The binder covers a mostly β-stranded surface on an Hsp20/alpha crystallin family protein from Bacillota, with a short helix and a loop completing the site. The binder is a nanobody, and residues are numbered sequentially along each chain rather than by an antibody scheme. All structures and effects described here are computed, and none has been confirmed by experiment.

Target sequence: MTSKFDFFPRPNALVELLRMLDDNAPFRYRRVPVDVHETGQEVVVEADLPGWKKEALSLRLAGRVLHISGTRKVGEQTGQDYFRSERRLSEFNEEVELPATVLDQNIKARLEQGVLVIRLQKAQREEGQEIVIE

Starting nanobody: QVQLVESGGGSAQPGGSLRLSCAVSGSKYIDYIVGWFRQAPGKQRELVARIQFLLEDTNYADSVKGRFTISRDNGWNTVYLQSNSLKPEDSAVYYCNVDIPDALLGSSYDYWGQGTQVTVSS

Predicted starting complex, target first:
């Protein structure tokens, strides 16, 4: 009988592996499309995030890498078999390398029609630490 | 480590104005939610206004709609609360709050300023 099975969590490496492979491991199949280009004084990053709300997004700048990530609830329906399923992304993390060092001030961003657009101003040198009266 | 510097509090006459400032520094996150909360003696802390800093989304408590305006300055990572038509009921300690969601951790970081007193004389 499976009553003890119902009480006991499944111990083992398989459970740990499945957890690691579940939402985070298949990230290479769930990448958010991202374009990066430069204009004169700016670096422009565009990311396709249809159906994402602004508050579900996390934007972080570390050196020349822009981290765009998000977490949301999906799939409240159960028992459905999808013949093809590419829209049910509950979380993502994109590390976007920038072609230039950018300032962490005067950043502009908008999320419209499912597209996140971030505009960053270029810097002449590394901006890892600001000694500015803030 | 995130630091919040609040300023702009003080005294005003009824019908007057004050501008509160909250400067956010030390954050690796370039977008976050900034809220102004207030607490009068003997009362619970209440939300006054909030703004999502970079993607811009604002909300106001009903008690301040039309009188208070929350805004931001991209250049200095500063959020302002312009408080007009002040009433004695607006007297309180005003707190800046920064809420930073971290999708990778499945959580959020919550930071509070030390508070700045606003006093509206009767």

In the starting model, CDR1 runs along a target strand. Binder K28 and I30 form backbone hydrogen bonds with target L61 and L59, respectively. Binder K28 and Y29 lie against target R60, binder I30 against target L59 and I107, and binder D31 against target L59. In CDR2, L54 and L55 cover target I107 to R110, while binder Q52 and L55 reach target K54. Framework N74 and G75 hydrogen-bond to target N106, and CDR3 meets target S58, S69 to T71 and N93. Each variant is built on the parent, meaning the best design so far, and is compared with it.

Variant 1 combines D31->N and L55->F, and the modelled interaction gets stronger. Binder D31 only rests against target L59, whereas N31 also touches target S58 and hydrogen-bonds to the backbone of target L57 and L59. An amide can donate hydrogen bonds, which a charged carboxylate cannot. Binder F55 loses a backbone hydrogen bond to target K54 but still covers K54, A109 and R110, and its larger ring reaches target L116. Nearby, binder D57 gains a salt bridge with target K54, and binder Q52 moves its hydrogen bond to target E55. Either substitution could be responsible, and both are carried forward.

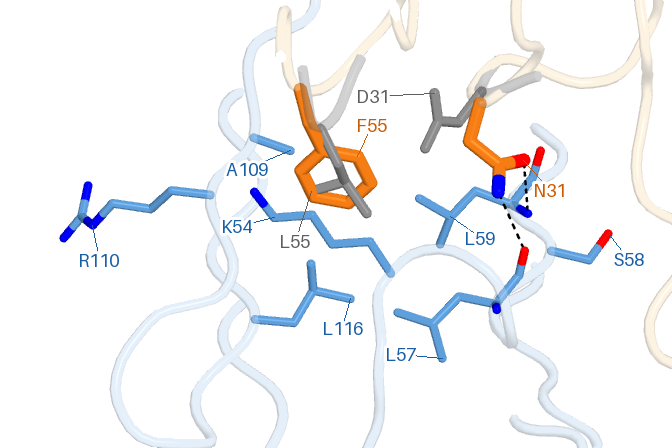
L55->F and D31->N, with old side chains gray, new ones orange, and target residues including K54, L57, L59 and L116 blue. In every panel, a dashed line is a polar contact in that particular model; the text counts only contacts that most of the models share.

Variant 2 carries I30->G, Q52->W, L54->Y and E56->S, a large predicted loss. The binder can no longer be placed reliably, so there are no new contacts to read. In the parent, binder I30 and L54 both touch target I107. Glycine removes one of these hydrophobic side chains and tyrosine enlarges the other, which may spoil the fit, though no single substitution can be blamed.

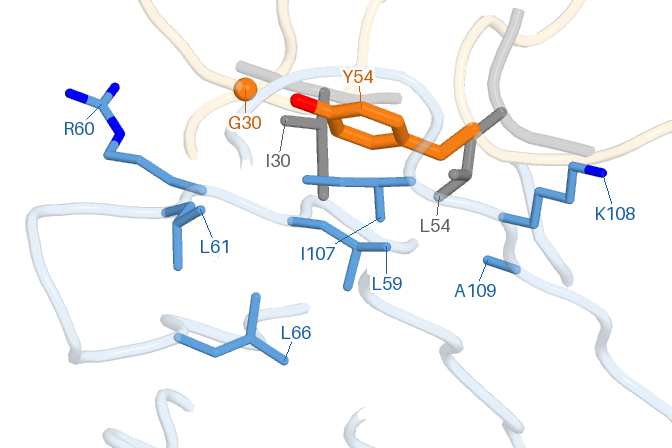
L54->Y and I30->G beside target L59, I107, K108 and A109.

Variant 3, Y29->I alone, is predicted to stabilize the complex. The tyrosine touches target S58 and R60, while isoleucine touches only R60. Binder G75 gains a backbone hydrogen bond to target N106, and binder L104 leaves target N93. The benefit may come from how the binder settles as a whole, since the local contacts do not explain it. This variant becomes the parent.

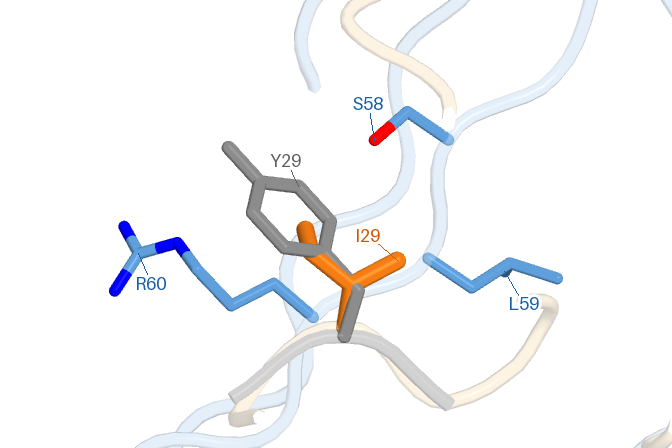
Y29->I with target S58, L59 and R60.

Variant 4 introduces K28->Q, I30->L, L54->M and D57->E, and underperforms badly in silico. Binder Q28 stays against target R60 but lacks the backbone bond to target L61. Binder L30 spreads onto target R60 and L61, and binder M54 trades target K108 for L59. Binder E57 keeps the salt bridge with target K54 while bringing its negative charge close to target E55. That repulsion and the lost backbone bond are plausible costs.

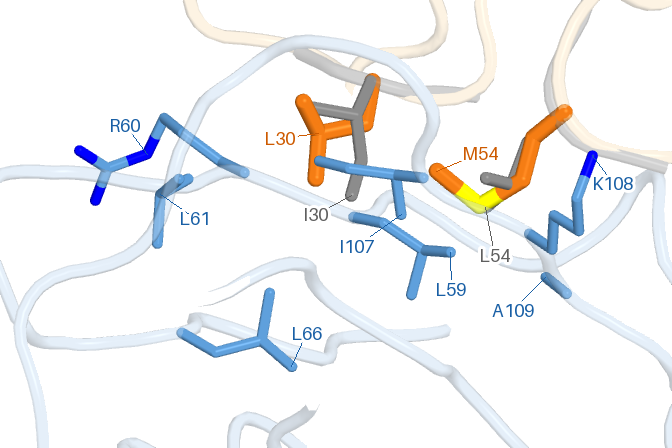
I30->L and L54->M among target L59, L61, I107 and A109.

In variant 5, K28->T, I29->F, L104->A and S108->T make the modelled interaction much weaker. Binder T28 keeps the backbone bond to target L61 and removes a positive charge from beside target R60, which binder F29 also contacts. Binder A104 loses a glancing contact with target T71, and binder position 108 has no lasting contact before or after. These small differences do not account for the size of the drop.

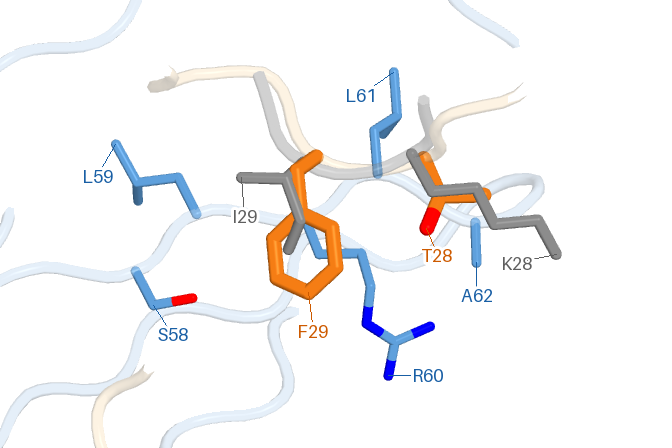
K28->T and I29->F along target S58 to A62.

Variant 6 takes just K28->T and L104->A, and is predicted to be deleterious. Again, threonine preserves the contacts with target R60 and L61, and alanine falls short of target T71. Relieving the charge repulsion is evidently not enough to make this pair favorable. The loss is milder than in variant 5, suggesting an added cost there from I29->F, S108->T or both.

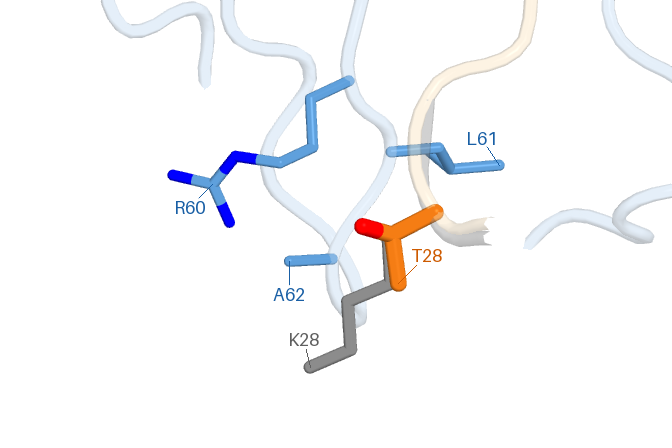
K28->T next to target R60, L61 and A62.

Variant 7, with I29->K, P101->T, A103->R and L104->V, is predicted to destabilize the complex severely. No dependable binding geometry emerges. In the parent, the small binder A103 sits against target S58, S69 and G70 and bonds through its backbone to target T71, so arginine may not fit. Lysine at binder position 29 would also add positive charge near target R60.

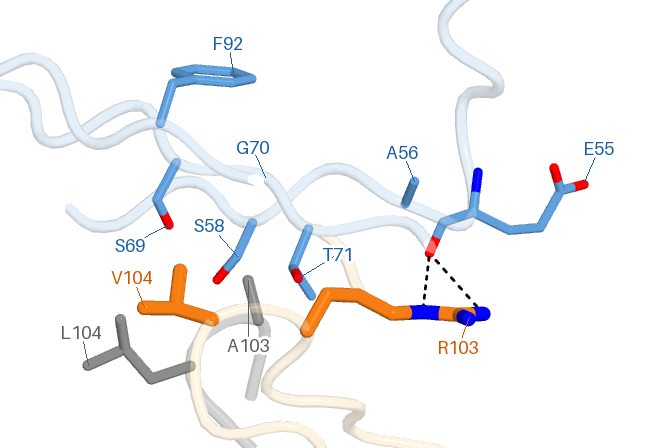
A103->R and L104->V with target S58, S69, G70 and T71.

Variant 8 makes the single substitution I30->V and gives a large predicted loss. Valine keeps the backbone bond to target L59 and still touches target L59 and I107. Elsewhere, binder Q52 loses its hydrogen bond to target E55, and binder A103 separates from target S69. With one carbon fewer, valine probably fills the hydrophobic space less completely, even though its neighbors are the same.

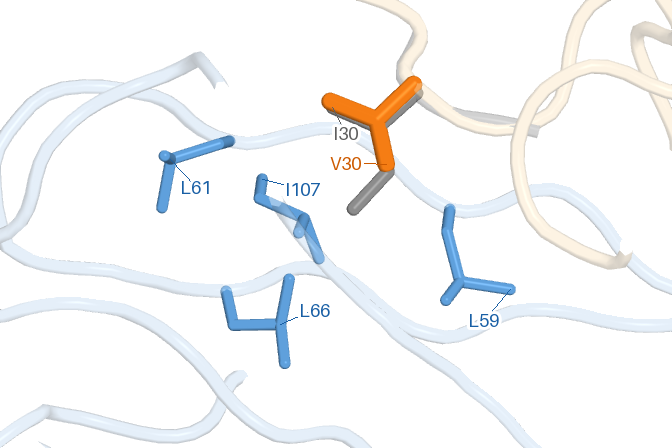
I30->V among target L59, L61, L66 and I107.

Variant 9 pairs N31->V with F55->L and strongly underperforms in silico. The binder's position becomes uncertain. A valine side chain cannot make the hydrogen bonds of binder N31 to the target backbone, and leucine did not reach target L116 in the starting design. Both changes plausibly remove features that arrived with variant 1.

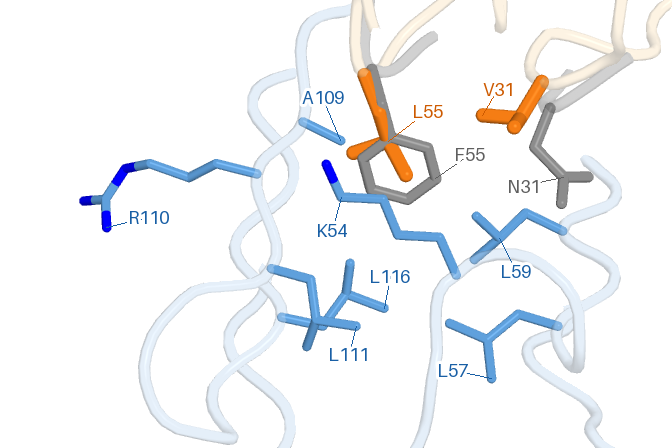
F55->L and N31->V, laid onto the parent's pose, with target K54, L57, L59 and L116.

Variant 10 brings K28->D, I30->M, N31->Y and D57->Q, and is predicted to be highly deleterious. The modelled complex is too uncertain to interpret. Aspartate might complement target R60, but the other changes reshape the side chain facing target I107, replace a compact amide with a bulky ring, and remove the charge that pairs with target K54.

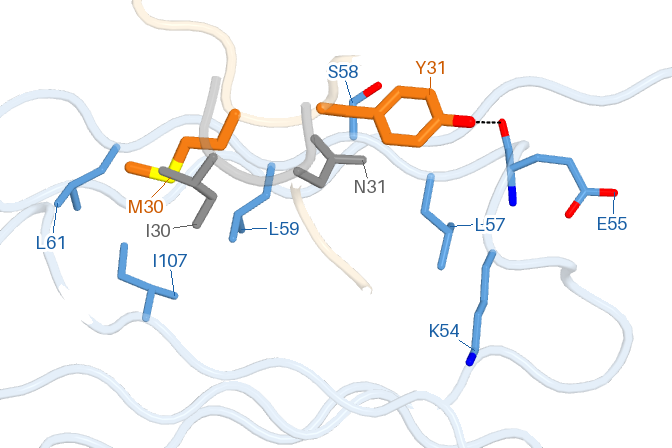
N31->Y and I30->M near target L57, S58, L59 and I107.

With K28->Q, I29->Y, F55->Y and P101->M in variant 11, the modelled interaction gets weaker. Binder Q28 gains a hydrogen bond to target R60, binder Y29 stays against that arginine, and binder M101 adds contact with target A56 and L57. However, binder Y55 loses target L59, R110 and L116, perhaps because its hydroxyl suits this largely nonpolar patch poorly. Framework N74 and G75 also lose their hydrogen bonds to target N106. The losses appear to outweigh the additions.

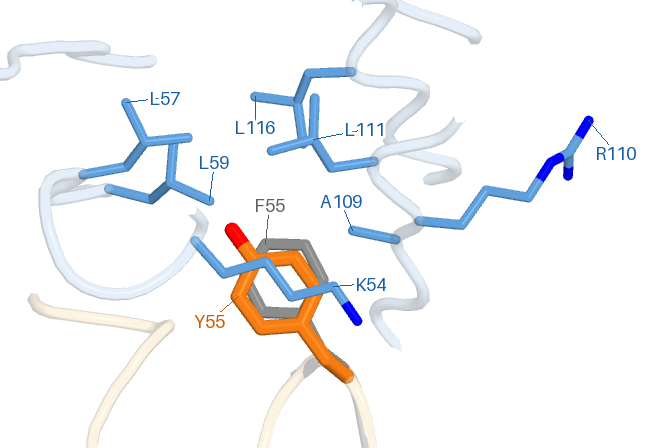
F55->Y with target K54, L59, A109, R110 and L116.

Variant 12 contains I29->S, I30->L, F55->L and D57->T, and the predicted loss is large. The binder finds no well-defined placement. Judging from the parent, the changes would reduce packing against target R60, alter the fit around target L59 and L116, and abolish the salt bridge to target K54. Their shares cannot be separated.

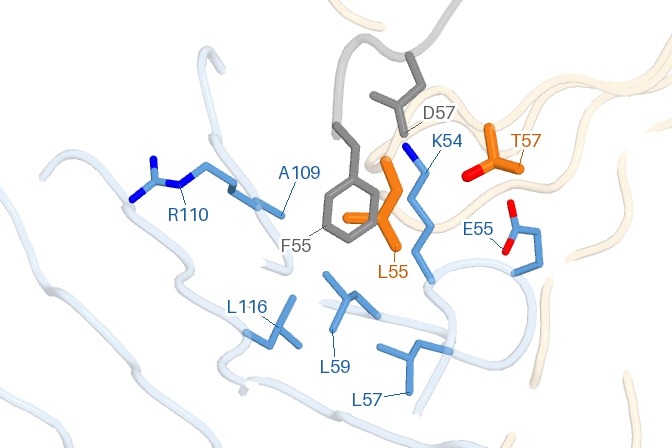
F55->L and D57->T beside target K54, E55, L59 and L116.

Variant 13 combines K28->R, N31->V, F55->E and L104->I, and is predicted to destabilize the complex greatly. Its contacts cannot be assigned with confidence. Glutamate would put a charge where binder F55 meets target L59 and L116, valine again removes the amide at binder position 31, and arginine retains the like charge beside target R60.

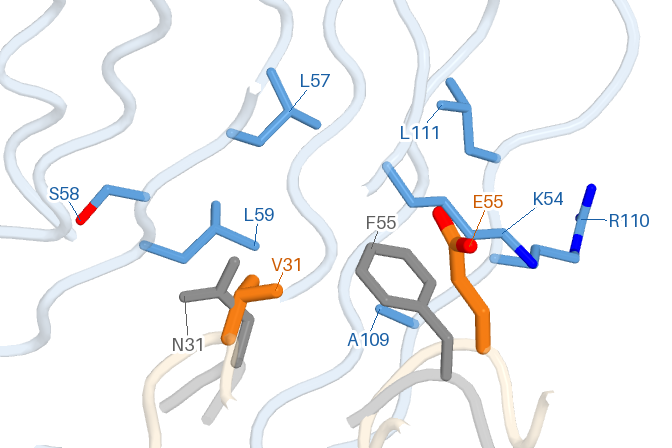
F55->E and N31->V, laid onto the parent's pose, with target K54, L57, L59 and A109.

Variant 14, I29->F alone, underperforms by a wide margin in silico. Phenylalanine contacts target R60 just as isoleucine does, and binder L104 even gains contact with target S69 and N93. The substitution is costly in this parent, but the contacts do not show why.

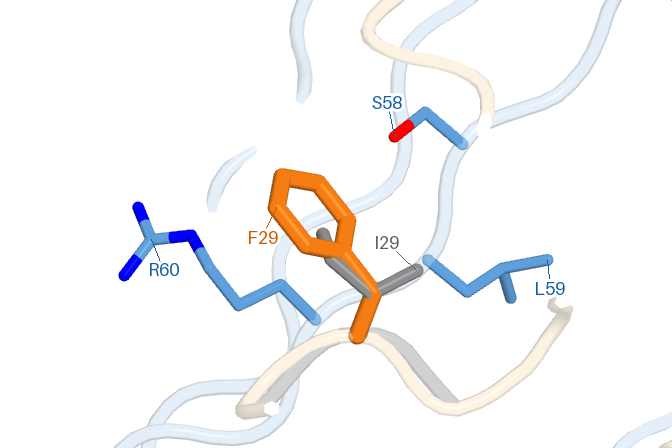
I29->F with target S58, L59 and R60.

Variant 15 joins I30->L with F55->Y, and the modelled interaction gets far weaker. Binder L30 keeps the contacts of isoleucine and adds target L61, while binder A103 loses target S69. As in variant 11, binder Y55 retains only target K54 and A109. The repeated pattern suggests that the hydroxyl keeps the ring away from the target leucines, although the altered branching at binder position 30 may also contribute.

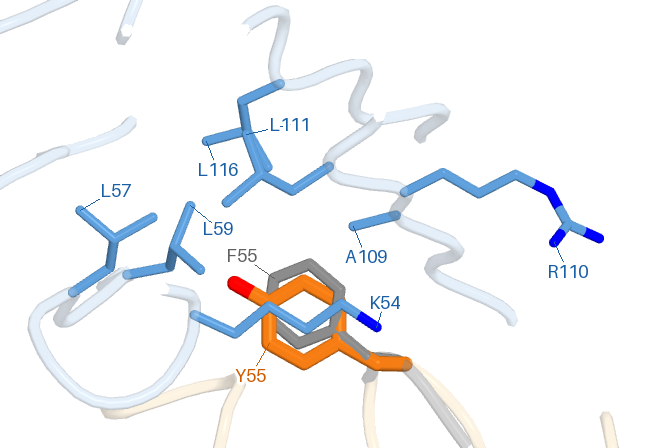
F55->Y near target K54, L59, A109 and L116.

Variant 16 carries K28->T, I29->F, E56->G and P101->L, and is a predicted gain. Binder T28 and F29 both lie against target R60, and the backbone bond to target L61 persists. Binder L101 keeps proline's backbone hydrogen bond to target S58 and adds packing against target A56 and T71. Binder A103 shifts its backbone bond from target T71 to S58, and binder L104 reaches target N93. Binder L54 leaves target K108, and binder R72 loses a hydrogen bond to target I107.

K28->T and I29->F previously appeared only in predicted losses, so their effect seems to depend on context. Leucine may seat CDR3 better. Glycine at binder position 56, which has no persistent target contact before or after, may give CDR2 more freedom. Neither is tested alone, and all four substitutions are kept.

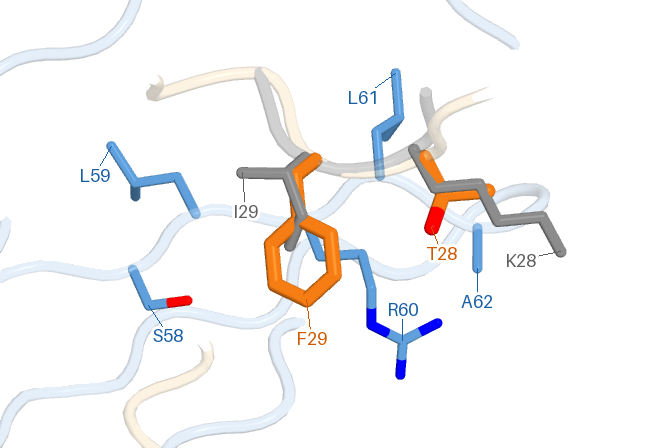
K28->T and I29->F beside target L59, R60 and L61.

Variant 16 is the best design overall. It far outperforms the starting nanobody in silico, and its interface is predicted with confidence. Relative to the start, it carries K28->T, Y29->F, D31->N, L55->F, E56->G and P101->L.

Final nanobody: QVQLVESGGGSAQPGGSLRLSCAVSGSTFINYIVGWFRQAPGKQRELVARIQFLFGDTNYADSVKGRFTISRDNGWNTVYLQSNSLKPEDSAVYYCNVDILDALLGSSYDYWGQGTQVTVSS

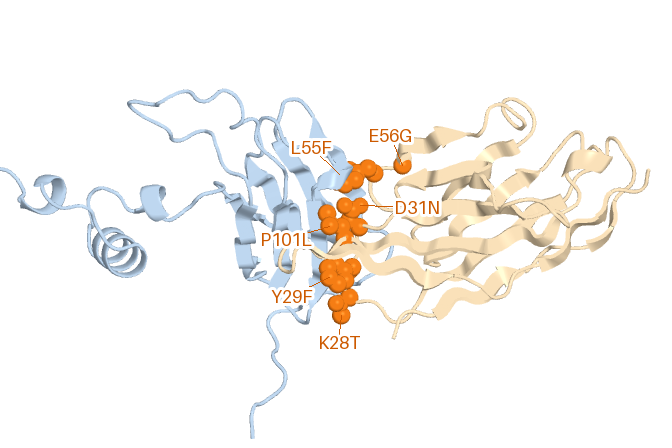
The final complex, with the target pale blue, the binder pale orange and the side chains that differ from the start as orange spheres.

On this target, the predictions favor a binder whose CDR1 backbone pairs with target L59 and L61, supported by closely fitted hydrophobic side chains. Binder position 30 favors isoleucine against target L59 and I107, where even valine is a large predicted loss. The best models also have asparagine at binder position 31 to bond with the target L57 backbone, leucine at 54 over target I107 and A109, phenylalanine at 55 reaching target L59 and L116, and aspartate at 57 opposite target K54. These latter preferences rest on combined substitutions and are less certain.

Around that core, the predictions favor keeping the hydrogen bonds from framework N74 and G75 to target N106, with a CDR3 that places leucine at 101 near target A56 and T71 and a small residue at 103 beside target G70. Binder positions 28 and 29 both cover target R60, but the preferred side chains depend on the rest of the sequence. The changes to avoid, as far as these models show, are shrinking or reshaping binder I30, removing the amide of binder N31, and making binder F55 smaller, hydroxylated or charged.